# Designing a minibinder against MsrB

The target is peptide methionine sulfoxide reductase MsrB from Gammaproteobacteria.

Target sequence: MSKDGWKGPLSEAAEAVTQQGATERPFSGQYLYEEGQGTYHCVVCGQALFLSDSKFDAGCGWPSFFEAASPGAIRYLQDNSHGMVRVEIRCSQCDAHLGHVFDDGPAPTHKRYCLNSVAMDFEPA

Starting binder sequence: NEEFKKEFKKFSREMYKKNKQGLSDEELEKLLKEAFEKFKSFNFKDAEDEEEFKKKFKSKFYL

The two are predicted to dock like this:
């Protein structure tokens, strides 16, 4: 059975990412080149996760943001798998897997939140 | 480095196009390995720099 998101059934890809921790293929996600103003919501529960104002070109294969939409939107988990120290990020409301955050981003936060596009639903302003 | 940014944009757009056309996992891996070697040359003078580039490359291309 498929899992429902806030606007209807999740795609197989969205379910794999948000519920099973899969990672979307690099350079494939629909929001990689999204430049419009608006809000990126959790595809599962609809919580606002990121605003277009913080989206930047990180030179990476996934959409990147330098800060979350609000201080409490993101849950952080240390991921020490495979000999790397990474920080997994999840939706704080429904625990959907979103991606990872790194410390090599731009001012003001110096953070690079890398998001799987299928974990988000973009609402144009 | 403006040349690096320009070359990365070109690579990124090409990869996006290839993905839409049905790029296989094997082809993707080959192209990422080629990208590693290409972009390494923009940034490195020695082996220690190579290991640091590898970490950054991995975090940006193999999430």
């Amino acid at each position: 059975m498929s899992k429902d998101g806030w606007k209807g059934p999740l795609s197989e890809a969205a379910e794999a990412v948000t519920q099973q921790g899969a990672t979307e293929r690099p350079f494939s996600g629909q929001y990689l080149y999204e430049e419009g103003q608006g809000t990126y919501h959790c595809v599962v529960c609809g919580q606002a996760l990121f605003l277009s104002d913080s989206k930047f070109d990180a030179g990476c294969g996934w959409p990147s943001f330098f800060e979350a939409a609000s201080p409490g939107a993101i849950r952080y988990l240390q991921d020490n798998s495979h000999g790397m120290v990474r920080v997994e990020i999840r939706c704080s409301q429904c625990d959907a897997h979103l991606g990872h955050v790194f410390d090599d981003g731009p001012a003001p936060t110096h953070k690079r939140y890398c998001l799987n596009s299928v974990a988000m639903d973009f609402e144009p302003a | 480095n403006e040349e690096f940014k320009k070359e990365f944009k070109k690579f990124s757009r090409e990869m996006y196009k290839k993905n839409k056309q049905g790029l296989s996992d094997e082809e993707l891996e080959k192209l990422l390995k080629e990208a590693f070697e290409k972009f390494k040359s923009f940034n490195f003078k020695d082996a220690e720099d190579e290991e640091e580039f590898k970490k950054k490359f991995k975090s940006k291309f193999y999430l």

Every structure and outcome here is a computed prediction, not a measurement.

## 1. Positions 56 and 63

With lysine 56 to glutamine and leucine 63 to glutamine, the binder may well bind the target more avidly, the model predicts. At the binder's C-terminus, Leu63 lies against the target's Thr23, Trp62, His100, Phe102 and Cys114. The more polar Gln63 keeps the packing against Trp62 and Cys114, along with a backbone hydrogen bond to target Arg86. In helix 3, Gln56 grazes target Asp104, where lysine has no steady partner.

Elsewhere, binder Ser12 gains a hydrogen bond to the backbone of target Cys60, while binder Phe8 and Phe11 leave target Phe27. Neither edit can be credited alone, and both are carried forward.

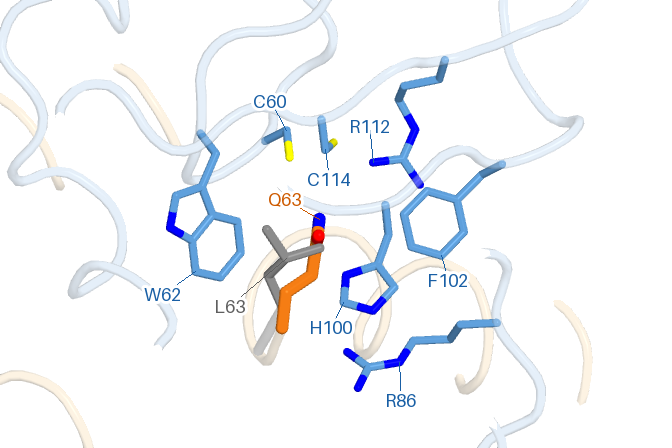
Leucine 63 (gray) to glutamine (orange), with target residues including Trp62, Arg86 and Cys114 in blue. These views use one predicted model apiece and draw its polar contacts as dashes; the text counts only contacts that most of the models share.

## 2. Positions 19, 42 and 63

In this model, asparagine 19 to serine, phenylalanine 42 to tyrosine and glutamine 63 to leucine appear to leave the binder no better or worse at binding than the best design so far. Ser19 trades a hydrogen bond to target Arg25 for one to the backbone of target Phe27. Leu63 regains target Phe102 but loses the bond to Arg86, and loop position 42 stays off the interface. These exchanges may cancel, and none is kept.

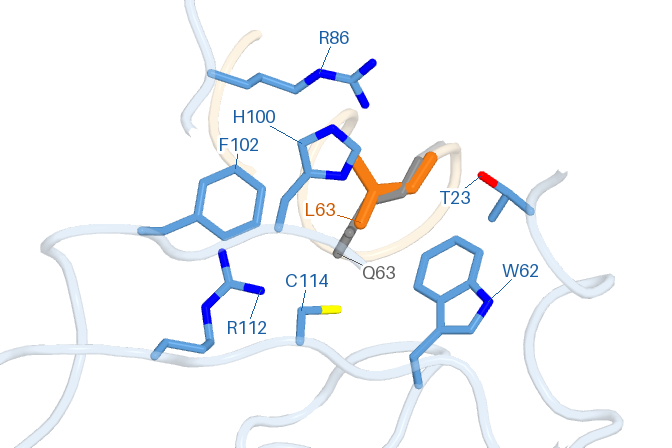
Glutamine 63 to leucine, near target Trp62, Arg86 and Phe102.

## 3. Positions 24 and 60

In this binder, serine 24 to glutamine with lysine 60 to methionine reduces predicted binding. Ser24's backbone hydrogen bond to target Arg25 gives way to a glancing contact. Met60 keeps the main-chain bond to target Gly61 but, lacking lysine's amino group, loses the hydrogen bond to the backbone of target Ala58. Either loss could matter, and the variant is dropped.

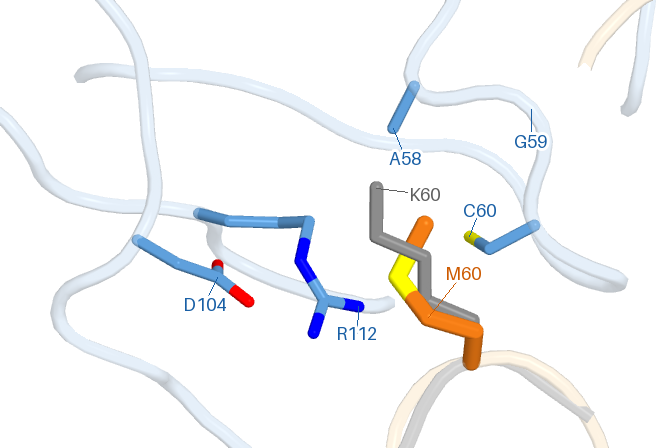
Lysine 60 to methionine, near target Ala58, Cys60 and Asp104.

## 4. Position 60

The lysine 60 to arginine change helps binding in the prediction. This helix 3 residue keeps its contacts with target Ala58, Cys60 and Gly61, and adds a salt bridge to Asp104 and packing against Arg112. Arginine's longer reach and broad guanidinium group probably gain enough to outweigh the nearby positive charge of Arg112. Arg60 joins the best design so far.

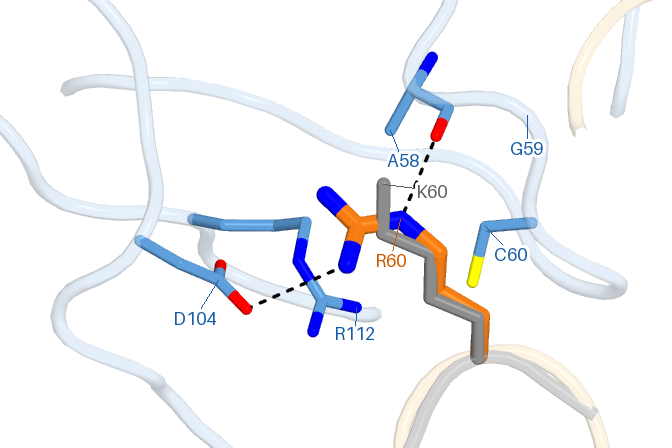
Lysine 60 to arginine, near target Ala58, Asp104 and Arg112.

## 5. Positions 23 and 43

What is modeled in this case is leucine 23 to isoleucine with asparagine 43 to aspartate, and it appears to impair binding. Both are loop positions. Residue 23 keeps its backbone hydrogen bond to target Arg25, and residue 43 has no lasting target contact in either form. The contacts do not explain the decline, and neither edit is kept.

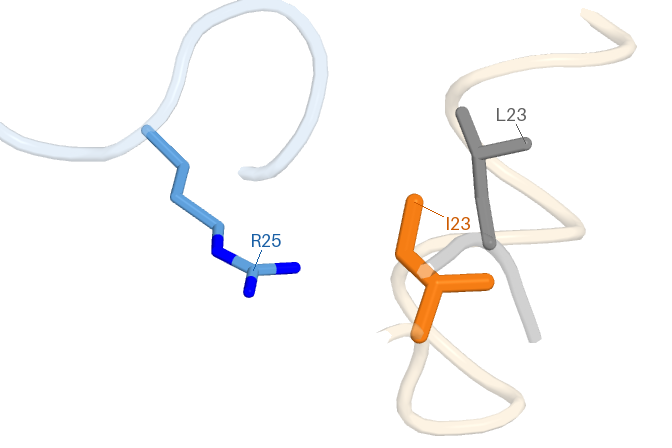
Leucine 23 to isoleucine, beside target Arg25.

## 6. Positions 13, 15 and 25

With arginine 13 to valine, methionine 15 to asparagine and aspartate 25 to glutamine, the binder is expected to bind far less avidly. The model cannot place this variant reliably, so only the old contacts offer clues. Binder Arg13 rests on target Tyr33 and forms a salt bridge with Asp57, binder Met15 covers target Phe27, and binder Asp25 pairs with target Arg25. Removing charge pairs and hydrophobic cover together is plausibly too much, and the edits are discarded.

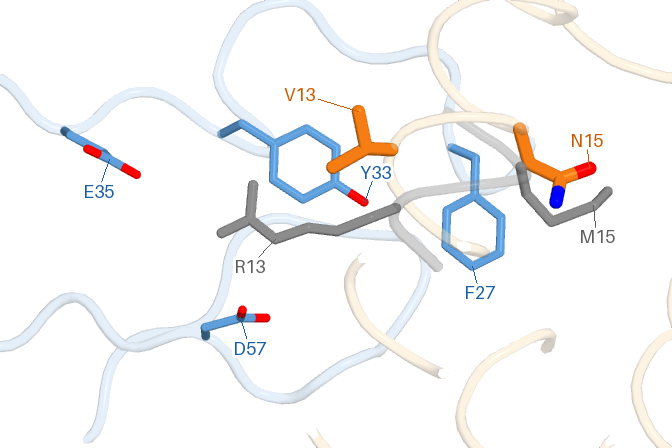
Arginine 13 to valine and methionine 15 to asparagine, with target Phe27, Tyr33 and Asp57.

## 7. Positions 16 and 59

In this model, tyrosine 16 to leucine and serine 59 to histidine appear to leave the binder much worse at binding. Leu16 still meets target Leu32 and Tyr33 and adds Phe27 and Ser28. The bulkier His59 retains serine's contacts with target Phe102 and Arg112.

Along helix 1, however, binder Lys9 loses target Asp57 and Gly59, and binder Ser12 loses its hydrogen bond to the Gly59 backbone. The helix may be seated less favorably despite its new contacts. The variant is set aside.

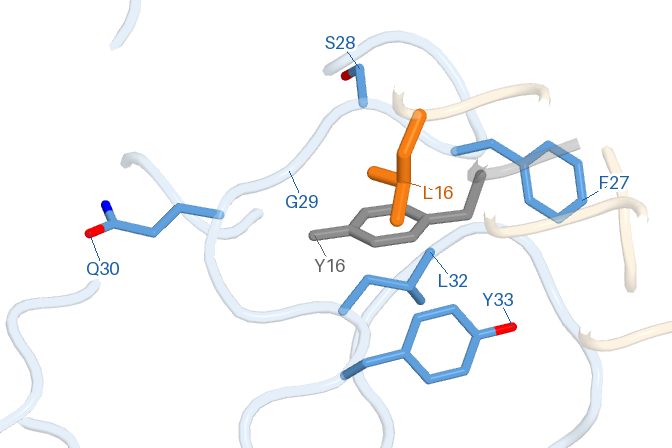
Tyrosine 16 to leucine, near target Phe27, Ser28, Leu32 and Tyr33.

## 8. Positions 15 and 61

In this binder, methionine 15 to leucine with phenylalanine 61 to asparagine sharply reduces predicted binding. Leu15 touches target Phe27 as methionine does. Binder Phe61 spans target Phe27, Gly59 and Cys60, whereas the small, polar Asn61 reaches only Phe27. Binder Lys9 and Ser12 also lose contacts at target Gly59. Loss of the aromatic ring is a likely cause, though it is not tested alone, and neither edit is kept.

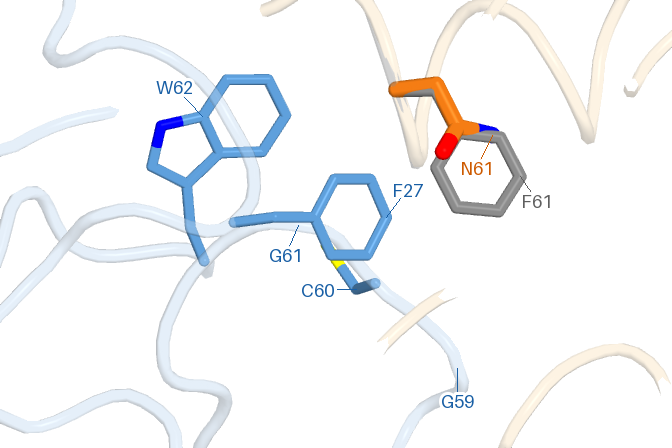
Phenylalanine 61 to asparagine, near target Phe27, Gly59 and Cys60.

## 9. Positions 28 and 60

Changing leucine 28 to asparagine and arginine 60 to lysine badly hurts predicted binding. In helix 2, Leu28 lies across target Arg25, Pro26 and Phe27, while Asn28 keeps only Arg25. Lys60 gives up the salt bridge to target Asp104 and the packing on Arg112. Undoing variant 4 should cost something, and the size of the drop suggests that the hydrophobic leucine matters too. Leu28 and Arg60 stay.

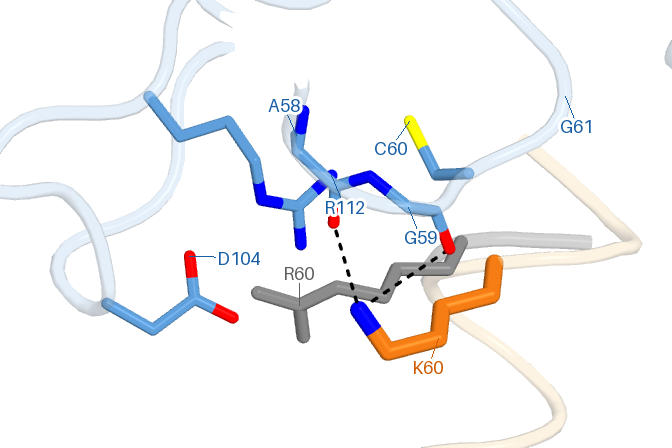
Arginine 60 to lysine, near target Ala58, Gly59, Asp104 and Arg112.

## 10. Positions 23 and 56

Modeled here is leucine 23 to isoleucine with glutamine 56 to leucine, and it appears to impair binding. Ile23 preserves the backbone bond to target Arg25. Gln56 rests against target Asp104, which Leu56 only brushes. A nonpolar side chain may suit that carboxylate poorly, but its effect cannot be separated from that of Ile23. Both edits are dropped.

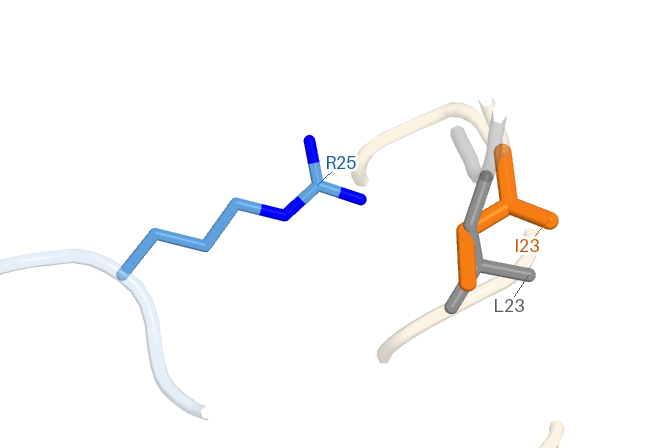
Leucine 23 to isoleucine, shown with target Arg25.

## 11. Position 23

With leucine 23 to isoleucine alone, the binder may well bind less avidly, according to the model. The backbone bond to target Arg25 persists, so the contacts give no reason. Isoleucine branches close to the main chain and might strain this loop. This edit could account for the declines in variants 5 and 10, and Leu23 stays.

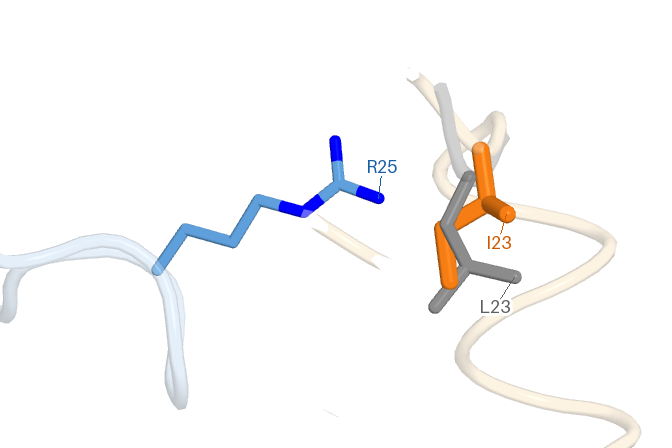
Leucine 23 to isoleucine, next to target Arg25.

## 12. Positions 25 and 58

In this model, aspartate 25 to asparagine and lysine 58 to glutamine appear to leave binding about where it is. Asn25 replaces the salt bridge to target Arg25 with a hydrogen bond, and Gln58 lies on target Met84 as lysine does. Neither charge seems essential while the contact survives. The best design so far is unchanged.

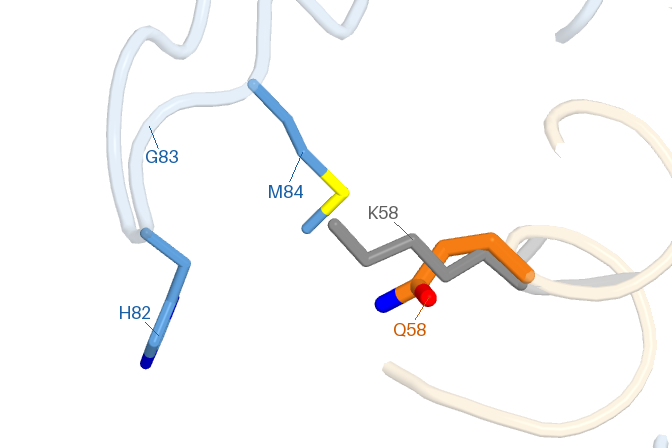
Lysine 58 to glutamine, near target His82, Gly83 and Met84.

## 13. Position 58

In this binder, lysine 58 to phenylalanine greatly reduces predicted binding. Although hydrophobic, Phe58 fails to keep the contact with target Met84, and neighboring binder Ser59 loses target Phe102 and Arg112. Since lysine and glutamine both fit, this site seems to prefer a flexible, polar-tipped chain, and a rigid ring may unsettle the end of helix 3. The edit is rejected.

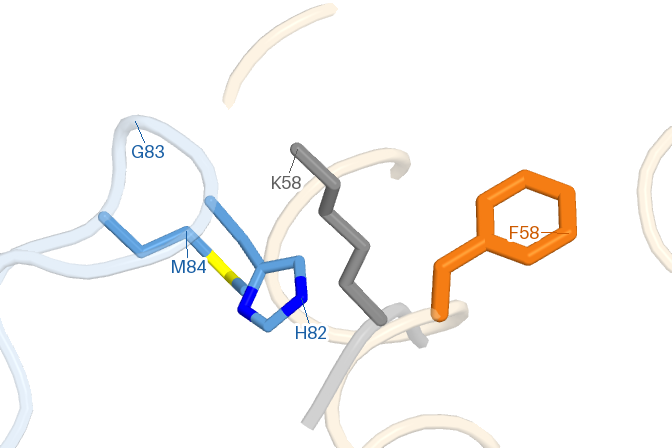
Lysine 58 to phenylalanine, near target His82, Gly83 and Met84.

## 14. Positions 12, 19 and 32

Changing serine 12 to alanine, asparagine 19 to isoleucine and leucine 32 to glycine hurts predicted binding. Ala12 lacks the hydroxyl that bonds to the backbone of target Gly59 and Cys60. Ile19 loses the hydrogen bond to target Arg25, and binder Gly32 has no side chain to lay on target Phe27. Any of these losses could contribute, and none of the edits is kept.

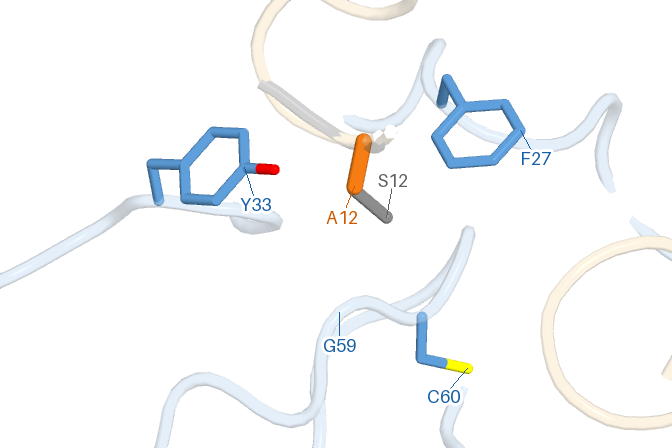
Serine 12 to alanine, near target Phe27, Gly59 and Cys60.

## 15. Positions 19, 39 and 59

Modeled in this case are asparagine 19 to aspartate, phenylalanine 39 to methionine and serine 59 to threonine, and they appear to enhance binding. Asp19 turns the hydrogen bond with target Arg25 into a salt bridge while staying against Phe27 and Ser28. Thr59 preserves serine's packing on target Phe102 and hydrogen bond to Arg112, and position 39 remains off the interface. Binder Ser12 switches a hydrogen bond from target Gly59 to Tyr33.

The new charge pair is a plausible explanation, but no variant isolates it. All three edits enter the best design so far.

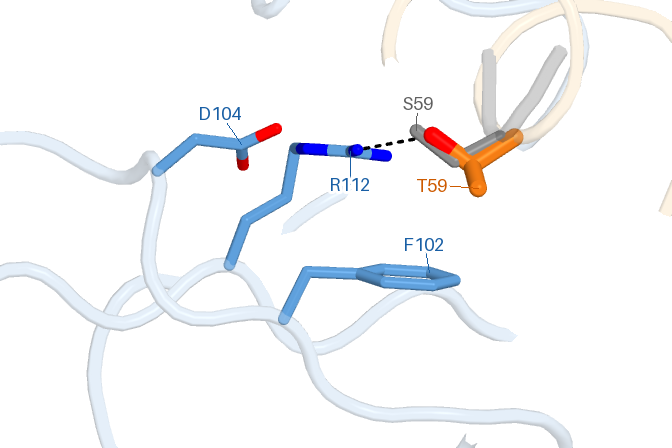
Serine 59 to threonine, near target Phe102, Asp104 and Arg112.

## 16. Positions 16, 23 and 32

With tyrosine 16 to alanine, leucine 23 to phenylalanine and leucine 32 to tyrosine, the binder is predicted to bind far less avidly. No dependable bound arrangement emerges, so the new contacts are unknown. Alanine removes the ring that covers the target's Leu32 and Tyr33, while the added rings might crowd the binder near target Arg25 and Phe27. The variant is discarded.

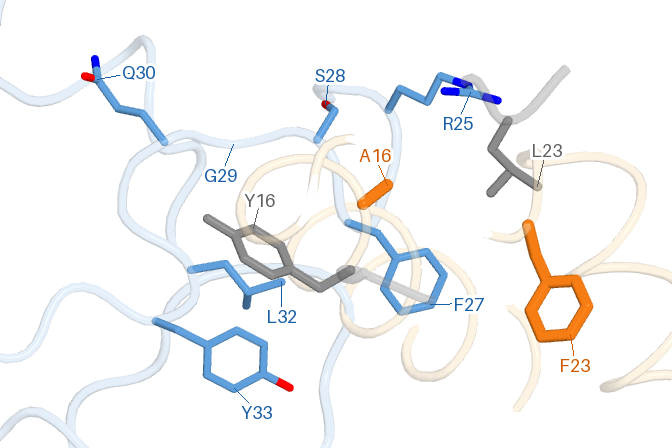
Tyrosine 16 to alanine and leucine 23 to phenylalanine, overlaid on the earlier design's pose, with target Arg25, Phe27, Leu32 and Tyr33.

## 17. Position 18

In this model, lysine 18 to leucine appears to leave the binder no better or worse at binding. Neither side chain steadily engages the target from this helix 1 position, which probably explains the tolerance. Binder Ser12 exchanges its bond to target Tyr33 for one to the Gly59 backbone. Lys18 is retained.

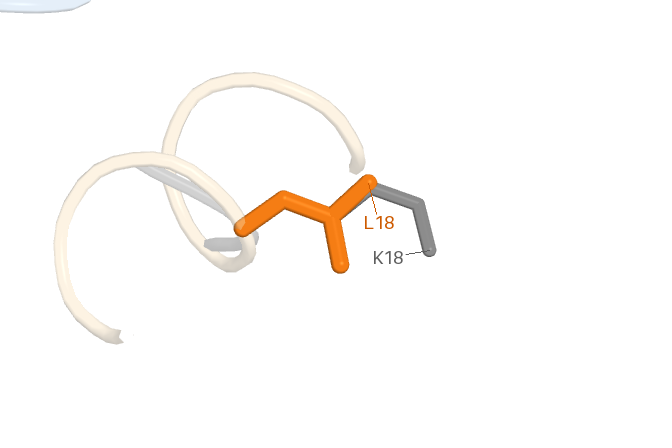
Lysine 18 to leucine, with no target residue near enough to draw.

## 18. Positions 32 and 56

In this binder, leucine 32 to methionine with glutamine 56 to tyrosine strongly reduces predicted binding. Met32 settles on target Phe27, which leucine now only skims. Tyr56 leaves target Asp104 for a faint contact with Ala58, and binder Phe61 loses target Gly59. The bulky tyrosine may disturb helix 3, though methionine could share the responsibility. Neither edit is kept.

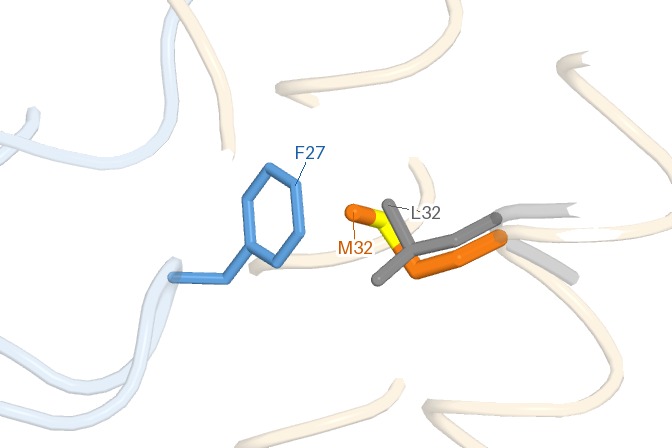
Leucine 32 to methionine, beside target Phe27.

## What this target wants from a binder

The best design overall is variant 15, predicted to bind far better than the start. It carries asparagine 19 to aspartate, phenylalanine 39 to methionine, lysine 56 to glutamine, serine 59 to threonine, lysine 60 to arginine and leucine 63 to glutamine.

Final binder sequence: NEEFKKEFKKFSREMYKKDKQGLSDEELEKLLKEAFEKMKSFNFKDAEDEEEFKKQFKTRFYQ

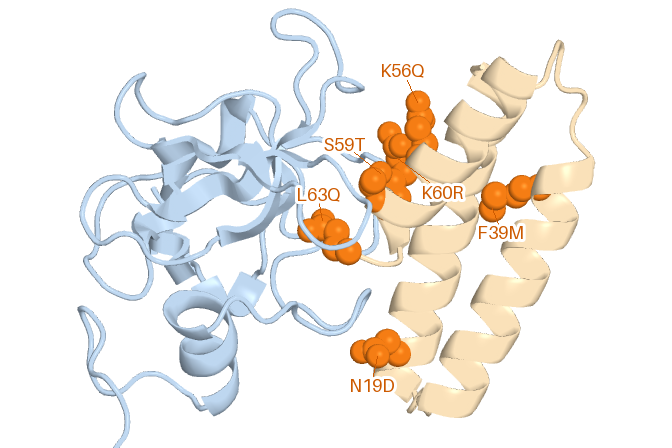
The final complex, with the target pale blue, the binder pale orange and side chains that differ from the start as orange spheres.

The predictions favor hydrophobic cover for target Phe27, supplied by binder Met15, Leu28 and Phe61, with binder Tyr16 over target Leu32 and Tyr33. Around this patch they favor polar partners. Binder Asp19 and Asp25 pair with target Arg25, although asparagine seems acceptable at 25. Binder Arg13 pairs with target Asp57, and binder Ser12 offers a hydroxyl to the target backbone at Cys60.

Toward the binder's C-terminus, the clearest preference is arginine at 60, reaching target Asp104. The predictions also favor glutamine at 56, a flexible chain at 58 against target Met84, and a small hydroxyl-bearing residue at 59 by target Phe102 and Arg112. Either glutamine or leucine at 63 seems to suit target Trp62 and Cys114.

Single edits argue against isoleucine at binder position 23 and phenylalanine at 58. Combined edits argue, less directly, against small polar residues at 15, 28 or 61, smaller side chains at 16, and rings at 56 or 59.